# Tuning a nanobody against a ModE family regulator

The starting design is a 119-residue nanobody that lays its CDR3 loop along a strand of its target, a ModE family transcriptional regulator from Sphingomonadaceae. Every structure and outcome here is computed, and none is measured.

Target: MSVATSGGAPRARLRTSARNQLYGMVTAIVHGPINAEVGLLVNDRIVIDALVTNTSVEALGLHPGGTAVALIKSSFITLLDDVPGLRLSARNLIGGTIVAIIEGPVESEVVVDIGEETELAAVVTTQSLKDMGLAIGRTTLAAFKASHVILATEA

Starting nanobody: EVQLVESGGGVVQPGGSLRLSCAASGFLLSIEYNYWYRQAAGIERELIASIDQGGDTDYVDSVKGRFTISRDNSENTMYLQMNSLRAEDTGLYYCATTLRERYQKIRVWGQGTLVTVSS

In silico complex, binder last:
């Protein structure tokens, strides 16, 4: 990641065990009694939902127009086929095209291009990879729960 | 077809006022969050105002007290009233909304309308 530009400097990649690190702008915060749902515009098109405590919203200084980074472990992303009538409680369900597969003996990493130069990495069992026929060039849905999204801000 | 179309941009002197309009087609603004953004030369596009489904509004500090976002649900149009304009308000103004297309939440953008504040 490039680190030096004027006025609109690119954000440095955080050192974290989460494979997915997506910078974005907070667009909405909807408060419940304990938790808030935070909408994060990751690029000019994709909006990700995160469910965090109201205390975290305050502690991180989250507000509409502010910047945050979404951290998502690749093992928390489920890949599915797009079937008619699909209903999931996972709030984030994003379609994309498989652009890379790094196959191991037990688990495999699948990289999904979700558009706008944004990729998601998911780790699946290698048996699931084979059973589903996942392959480069195929489309898939990436699902993850809003509660599995960790939001961070830069101090 | 989902579309947002801005209008009302123009040239105005400092201290002047403009009213921008954003007409939506293909969906109802009233069931979504709606936004105004602006982009000055050399600066990333910034959120400046929002209005939620219930009509509650929010603003960034730099426009608070000078700009007002509103929505006319019967006309499916939202507005940005800009008063006490300053040179730093010059830029392209975009309306935007977030909607769910099938399973995915997406951002829909207008094409932008130019506001120039010059003495």
């Amino acid at each position: 990641m490039s680190v030096a530009t004027s006025g609109g400097a690119p954000r440095a990649r955080l050192r974290t065990s989460a494979r997915n690190q997506l910078y974005g702008m907070v667009t909405a915060i909807v408060h419940g009694p304990i938790n808030a749902e935070v909408g994060l515009l990751v690029n000019d098109r994709i909006v990700i939902d995160a469910l965090v405590t109201n205390t975290s919203v305050e502690a991180l200084g989250l507000h509409p127009g502010g910047t945050a980074v979404a951290l998502i472990k690749s093992s928390f992303i489920t890949l599915l086929d797009d079937v008619p009538g699909l209903r999931l409680s996972a709030r984030n369900l994003i379609g994309g095209t498989i652009v890379a597969i790094i196959e191991g003996p037990v688990e495999s990493e699948v990289v999904v291009d979700i558009g706008e130069e944004t990729e998601l990495a998911a780790v699946v069992t290698t048996q699931s990879l084979k059973d589903m026929g996942l392959a480069i060039g195929r489309t898939t849905l990436a699902a993850f729960k809003a509660s599995h999204v960790i939001l961070a801000t830069e101090a | 077809e989902v579309q947002l179309v801005e209008s009302g941009g123009g040239v105005v002197q400092p201290g002047g006022s403009l009213r921008l309009s954003c007409a939506a087609s293909g969906f109802l603004l009233s069931i979504e969050y709606n936004y105004w953004y602006r982009q000055a030369a050399g600066i990333e596009r910034e959120l400046i105002a929002s209005i939620d489904q219930g009509g509650d509004t929010d603003y960034v500090d730099s426009v608070k007290g000078r700009f007002t976002i509103s929505r006319d649900n019967s006309e499916n149009t939202m507005y940005l009233q800009m008063n006490s304009l300053r040179a730093e308000d010059t830029g392209l103004y975009y309306c935007a909304t977030t909607l769910r297309e099938r399973y995915q939440k997406i951002r829909v953008w207008g094409q932008g309308t130019l506001v120039t504040v010059s003495s």

Numbering runs sequentially along each chain, without an antibody scheme. The binder's Lys105 and Arg107 form backbone-to-backbone hydrogen bonds with target Val47 and Arg45. Salt bridges join binder Lys105 to target Asp49 and binder Arg102 to target Asp82. From CDR1, Tyr33 and Tyr35 rest on target Ala28 and Thr27.

Each round mutates the best design so far, called the parent.

## Round 1: T98F, Y103W, Q104F, K105V

Would these four mutations change how the nanobody binds?

Prediction: Yes, it should bind more weakly, so the parent stays.

All four put hydrophobic side chains at CDR3 contact positions, and valine cannot keep Lys105's salt bridge to target Asp49. No reliable pose emerges, and no single mutation can be blamed.

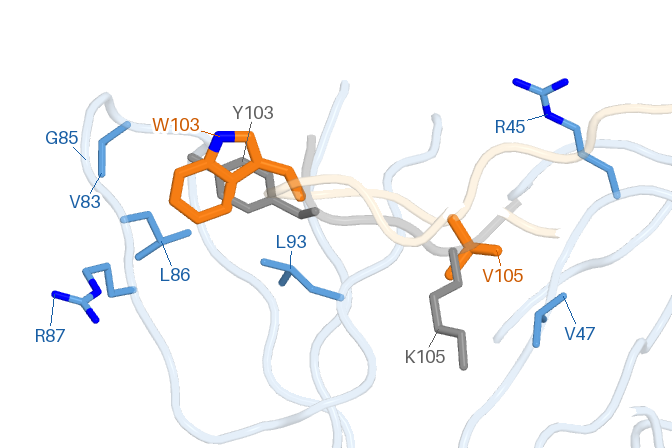
Y103W and K105V overlaid on the parent's pose near target Val47 and Leu93, with old side chains gray, new ones orange and target residues blue. Each close-up shows one of several predicted models, with close polar atoms joined by dashes; a bond that most other predictions lack is treated as absent in the text.

## Round 2: Y103G

Should the Y103G variant bind worse than the parent?

Prediction: No, about the same, and the parent is kept.

Glycine gives up the ring's packing against target Leu93 and Leu141. Binder Gln104 shifts from target Ile94 to Leu93, Lys105 loses its backbone bond, and Arg100 gains a hydrogen bond to target Arg91's backbone. These changes may cancel out.

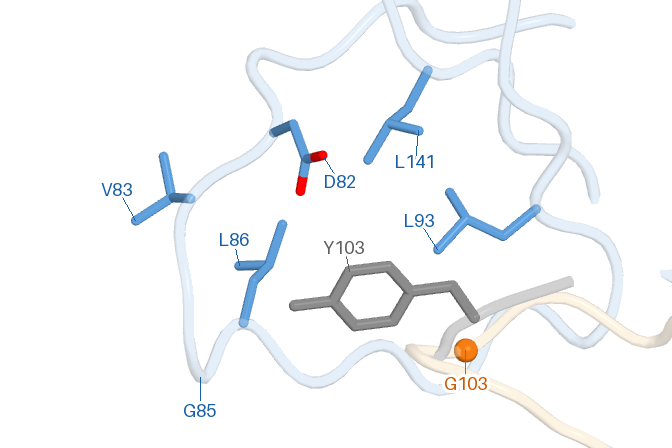
Y103G beside target Asp82, Leu93 and Leu141.

## Round 3: R100P, R102N

How does R100P with R102N compare with the parent in affinity?

Prediction: It falls short and is dropped.

Removing Arg100 relieves a like-charge encounter with target Arg91, but proline restricts the loop, and Asn102 cannot form a salt bridge with target Asp82. Without a dependable pose, the cause stays uncertain.

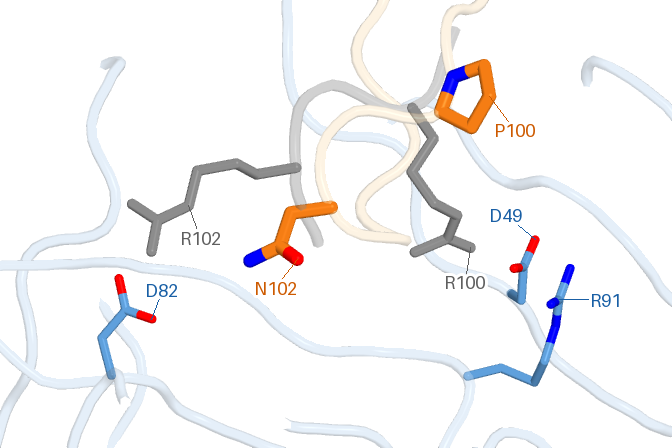
R100P and R102N overlaid on the parent's pose near target Asp49, Asp82 and Arg91.

## Round 4: Y35T, D58E

Is binding impaired by Y35T and D58E?

Prediction: Not at all; it is enhanced, and this becomes the parent.

Threonine gives up Tyr35's packing and hydrogen bond with target Thr27, and CDR2 position 58 stops brushing target Pro64. Binder Arg107 shifts its packing from target Asp44 to Thr27, while Arg100 bonds to target Arg91's backbone. Neither new residue holds a steady contact, so the benefit may be indirect.

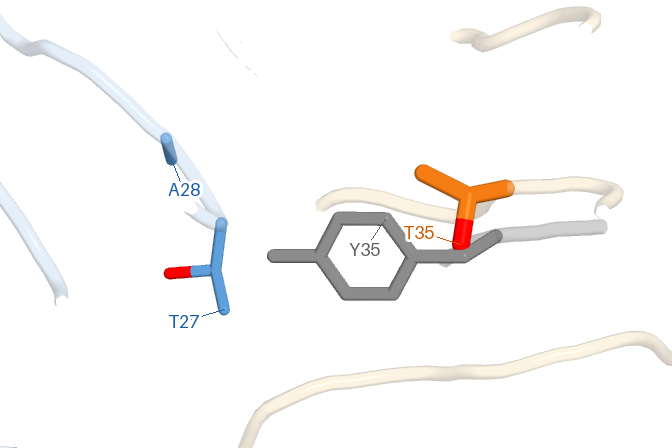
Y35T beside target Thr27 and Ala28.

## Round 5: Y103F, I106D

Do Y103F and I106D strengthen or weaken the complex?

Prediction: They weaken it greatly and are discarded.

In the parent, Tyr103 lies against target Leu93 and Ile106 against target Arg45. Aspartate might seem a natural partner for arginine, but it sacrifices nonpolar packing. No trustworthy pose is found, and the lost tyrosine hydroxyl could also matter.

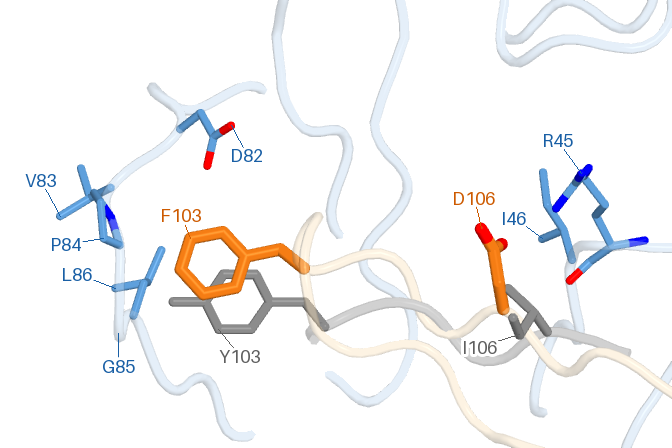
Y103F and I106D near target Arg45, Ile46 and Asp82.

## Round 6: E101L

If we make E101L, do we lose affinity?

Prediction: Yes, affinity falls sharply, and Glu101 stays.

This CDR3 glutamate only grazes target Arg45, yet the leucine variant cannot be placed with confidence. The contacts do not explain so large a loss; perhaps glutamate supports the loop's shape or charge balance.

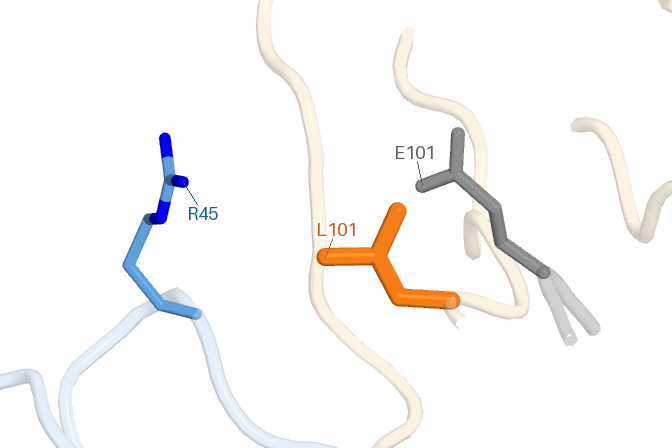
E101L beside target Arg45.

## Round 7: R107M

Would R107M leave the nanobody binding any differently?

Prediction: Yes, more strongly, making this the new parent.

Methionine keeps the packing against target Leu41 and the backbone bond to target Arg45. It releases target Thr27, where binder Tyr33 now packs and hydrogen-bonds. An uncharged side chain plausibly suits a site flanked by leucine and arginine.

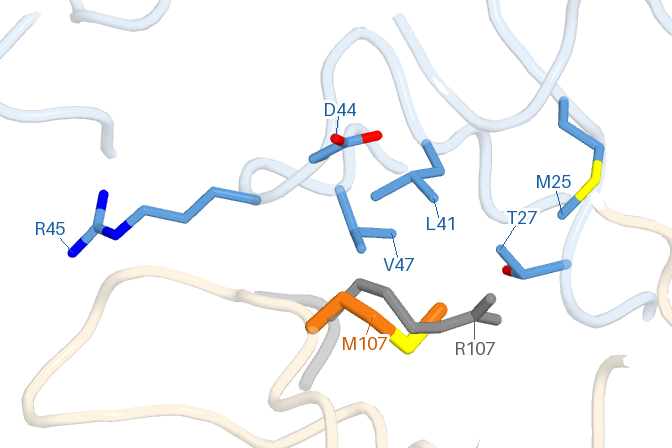
R107M among target Thr27, Leu41 and Arg45.

## Round 8: Q104N, K105I

Should we expect worse binding from Q104N with K105I?

Prediction: Yes, far worse than the parent, which stands.

The shorter Asn104 still touches target Ile94 but loses the hydrogen bond to target Gly95's backbone. Ile105 keeps its backbone pairing with target Val47 but forfeits the Asp49 salt bridge. Either polar loss could be responsible.

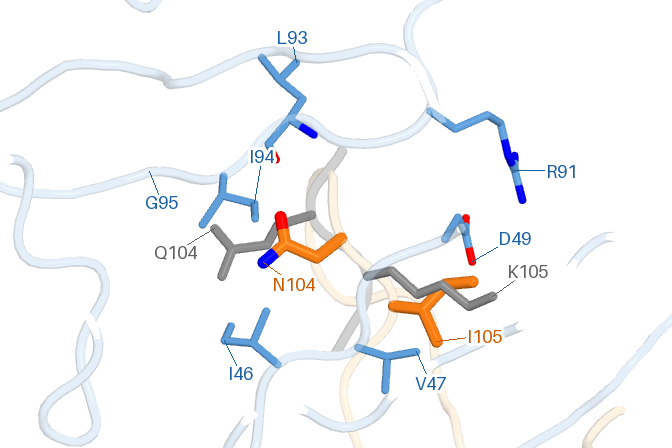
Q104N and K105I near target Val47, Asp49 and Gly95.

## Round 9: R100D, Q104V

How does affinity with R100D and Q104V measure up to the parent's?

Prediction: It falls far short, so neither is kept.

The parent's Arg100 bridges to target Asp49 and bonds to target Arg91's backbone; aspartate does neither. Val104 loses the bond to target Gly95 and makes only glancing contacts. New contacts elsewhere, including binder Thr98 against target Val47, apparently cannot compensate.

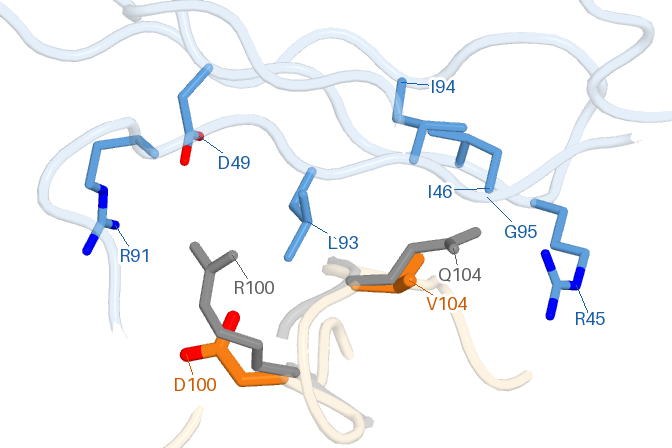
R100D and Q104V near target Asp49, Arg91 and Gly95.

## Round 10: R100T, R102G, K105D, M107L

Do these four mutations impair binding?

Prediction: Yes, severely, and the parent remains.

Three of them remove the positive partners of target Asp49 and Asp82, while the fourth alters the side chain on target Leu41. Charge mismatch is a reasonable suspect, though there is no reliable pose to confirm it.

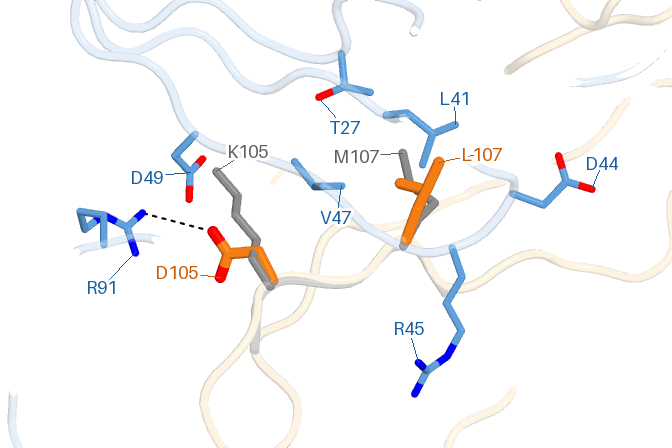
K105D and M107L near target Leu41, Val47 and Asp49.

## Round 11: T35Y, Y103G

Is the complex stronger or weaker with T35Y and Y103G?

Prediction: Stronger, and both are carried forward.

The restored Tyr35 takes over target Thr27 from binder Tyr33. Gly103 surrenders a hydrogen bond to target Asp82 and packing against Leu93 and Leu141, but binder Gln104 moves onto Leu93. In the framework, Glu44 gains a salt bridge to target Arg11 and Trp109 meets target Leu41. Y103G alone was neutral earlier, and Tyr35 was removed during an improvement, so context seems to matter.

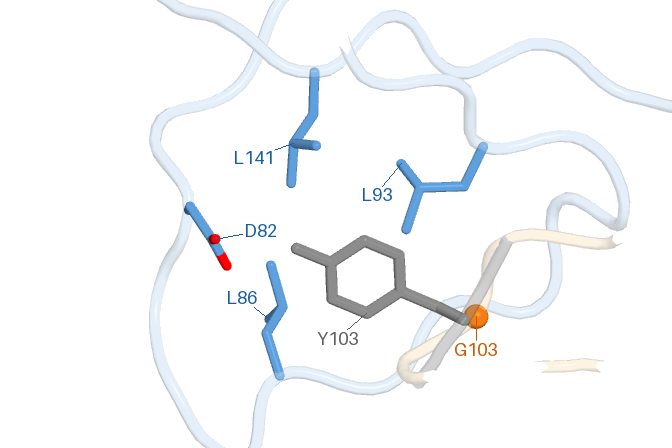
Y103G beside target Asp82, Leu86, Leu93 and Leu141.

## Round 12: Y33N, K105E

Do Y33N and K105E cost us affinity?

Prediction: Yes, a great deal, so the parent stays.

Asn33 loses the ring's contact with target Ala28. Glu105 preserves the backbone pairing but puts a negative charge beside target Asp49. Turning attraction into repulsion probably hurts, although the two mutations are not separated.

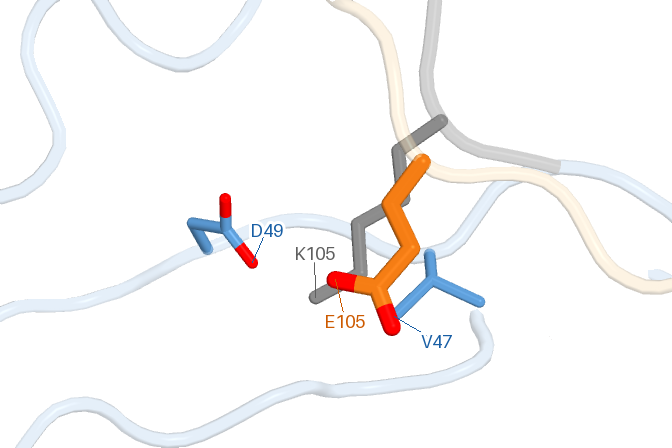
K105E beside target Val47 and Asp49.

## Round 13: Y35E, K105I

Would Y35E with K105I make any difference to binding?

Prediction: Yes, it should be much weaker, and the pair is dropped.

Glu35 still rests on target Thr27, and Ile105 on target Val47 and Asp49. However, Asp49 loses its salt bridges to both binder positions 100 and 105, and the bridge to target Arg11 disappears. Packing seems a poor substitute for charge pairing here.

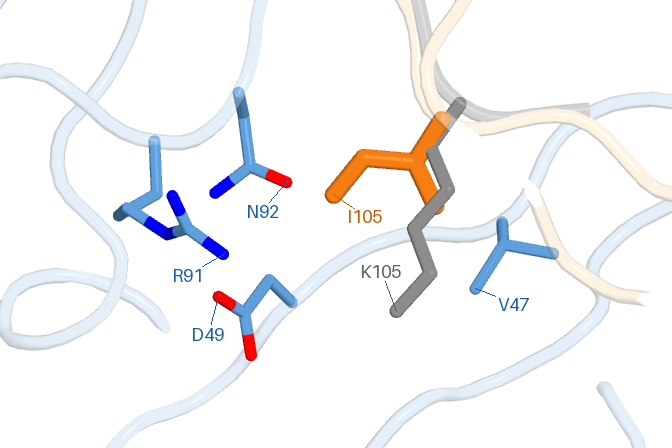
K105I near target Val47, Asp49 and Arg91.

## Round 14: I31D, Y33W, Q53P, I106V

Should this four-mutation variant bind worse than the parent?

Prediction: No, it should bind better, and it becomes the parent.

The larger Trp33 ring covers target Val30 as well as Ala28. Val106 keeps isoleucine's contact with target Arg45, while binder positions 31 and 53 make no steady contact before or after. Tryptophan's wider reach is a plausible explanation, but no variant isolates it.

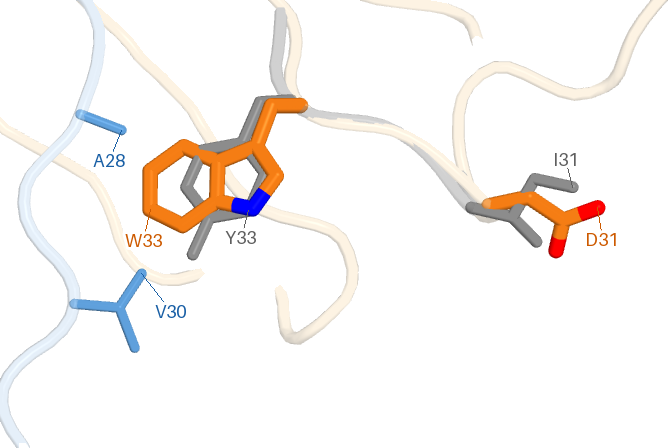
Y33W and I31D with target Ala28 and Val30.

## Round 15: G103S, Q104Y, K105L, V106D

Where do these four mutations leave affinity relative to the parent?

Prediction: Far below it, so none is kept.

Ser103 settles against target Leu93, Tyr104 trades the hydrogen bond to target Gly95 for one to Asp82, and Asp106 swaps packing for a salt bridge with target Arg45. Leu105 loses both the bridge to target Asp49 and the backbone bond to Val47, which may outweigh the new contacts.

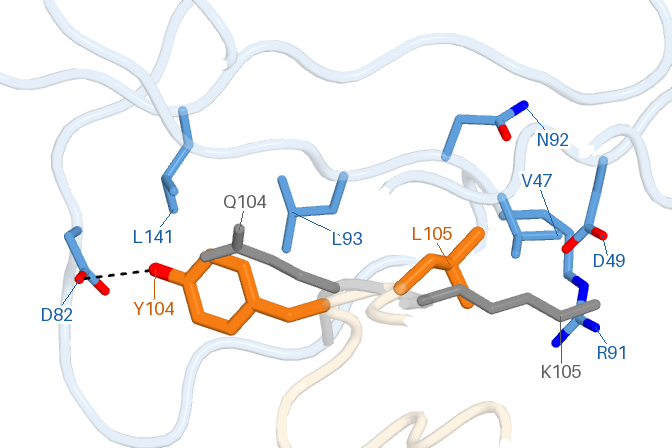
Q104Y and K105L near target Val47, Asp49, Asp82 and Leu141.

## Round 16: E32H, G54D, R102N, M107Q

Is binding impaired by this set of four?

Prediction: No, it is essentially preserved, and the parent is retained.

Binder positions 32 and 54 still lack steady contacts. Asn102 loses the bridge to target Asp82, Gln107 reproduces methionine's contacts, and Thr98 gains packing against target Val47. The Asp82 bridge appears dispensable in this setting.

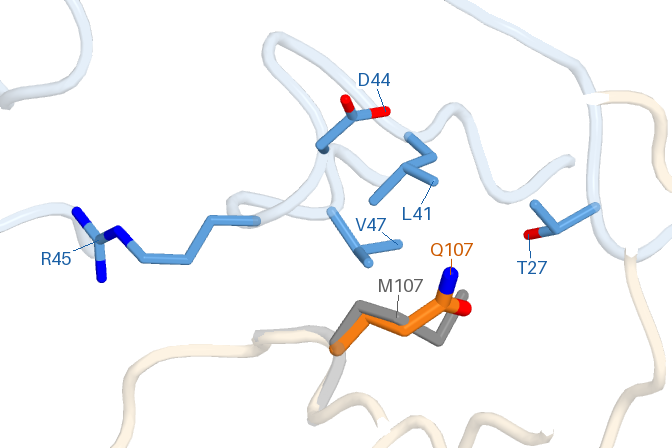
M107Q among target Leu41, Asp44 and Arg45.

## The resulting design

The best design comes from round 14 and is predicted to bind far better than the start, with a confidently modelled interface. It carries I31D, Y33W, Q53P, D58E, Y103G, I106V and R107M.

Final sequence: EVQLVESGGGVVQPGGSLRLSCAASGFLLSDEWNYWYRQAAGIERELIASIDPGGDTEYVDSVKGRFTISRDNSENTMYLQMNSLRAEDTGLYYCATTLRERGQKVMVWGQGTLVTVSS

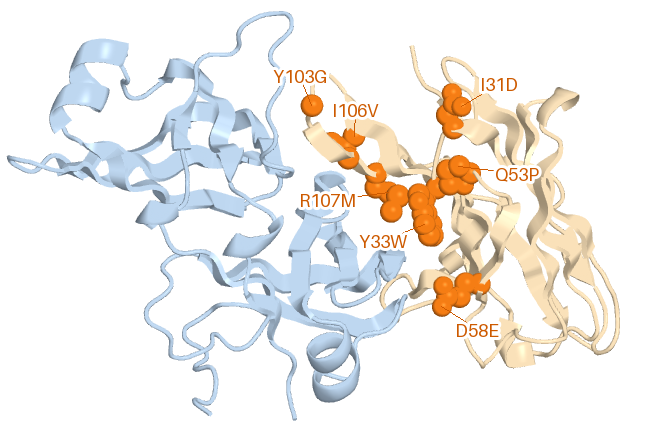
The whole final complex, with the target pale blue, the binder pale orange and side chains that differ from the start as orange spheres.

## What this target wants

The predictions favor a CDR3 whose positions 105 and 107 pair backbones with target Val47 and Arg45, while binder Lys105 and Arg100 offer positive charge to target Asp49. Around that core, they favor Gln104 for reaching target Gly95, isoleucine or valine at 106, and an uncharged methionine or glutamine at 107 against target Leu41. Binder position 103 needs no ring.

Aromatic residues cover the neighboring strand, with binder Trp33 on target Ala28 and Val30, Tyr35 on target Thr27, and Tyr37 on target Met25, though threonine also serves at 35. Framework residues Glu44, Leu47 and Trp109 complete the footprint.

The predictions argue against replacing binder Lys105 or Arg100, or placing aspartate at 106. Every such variant fares worse, although each carries other mutations too. Leucine at 101 is also best avoided, since it alone causes a large predicted loss at a position that hardly touches the target.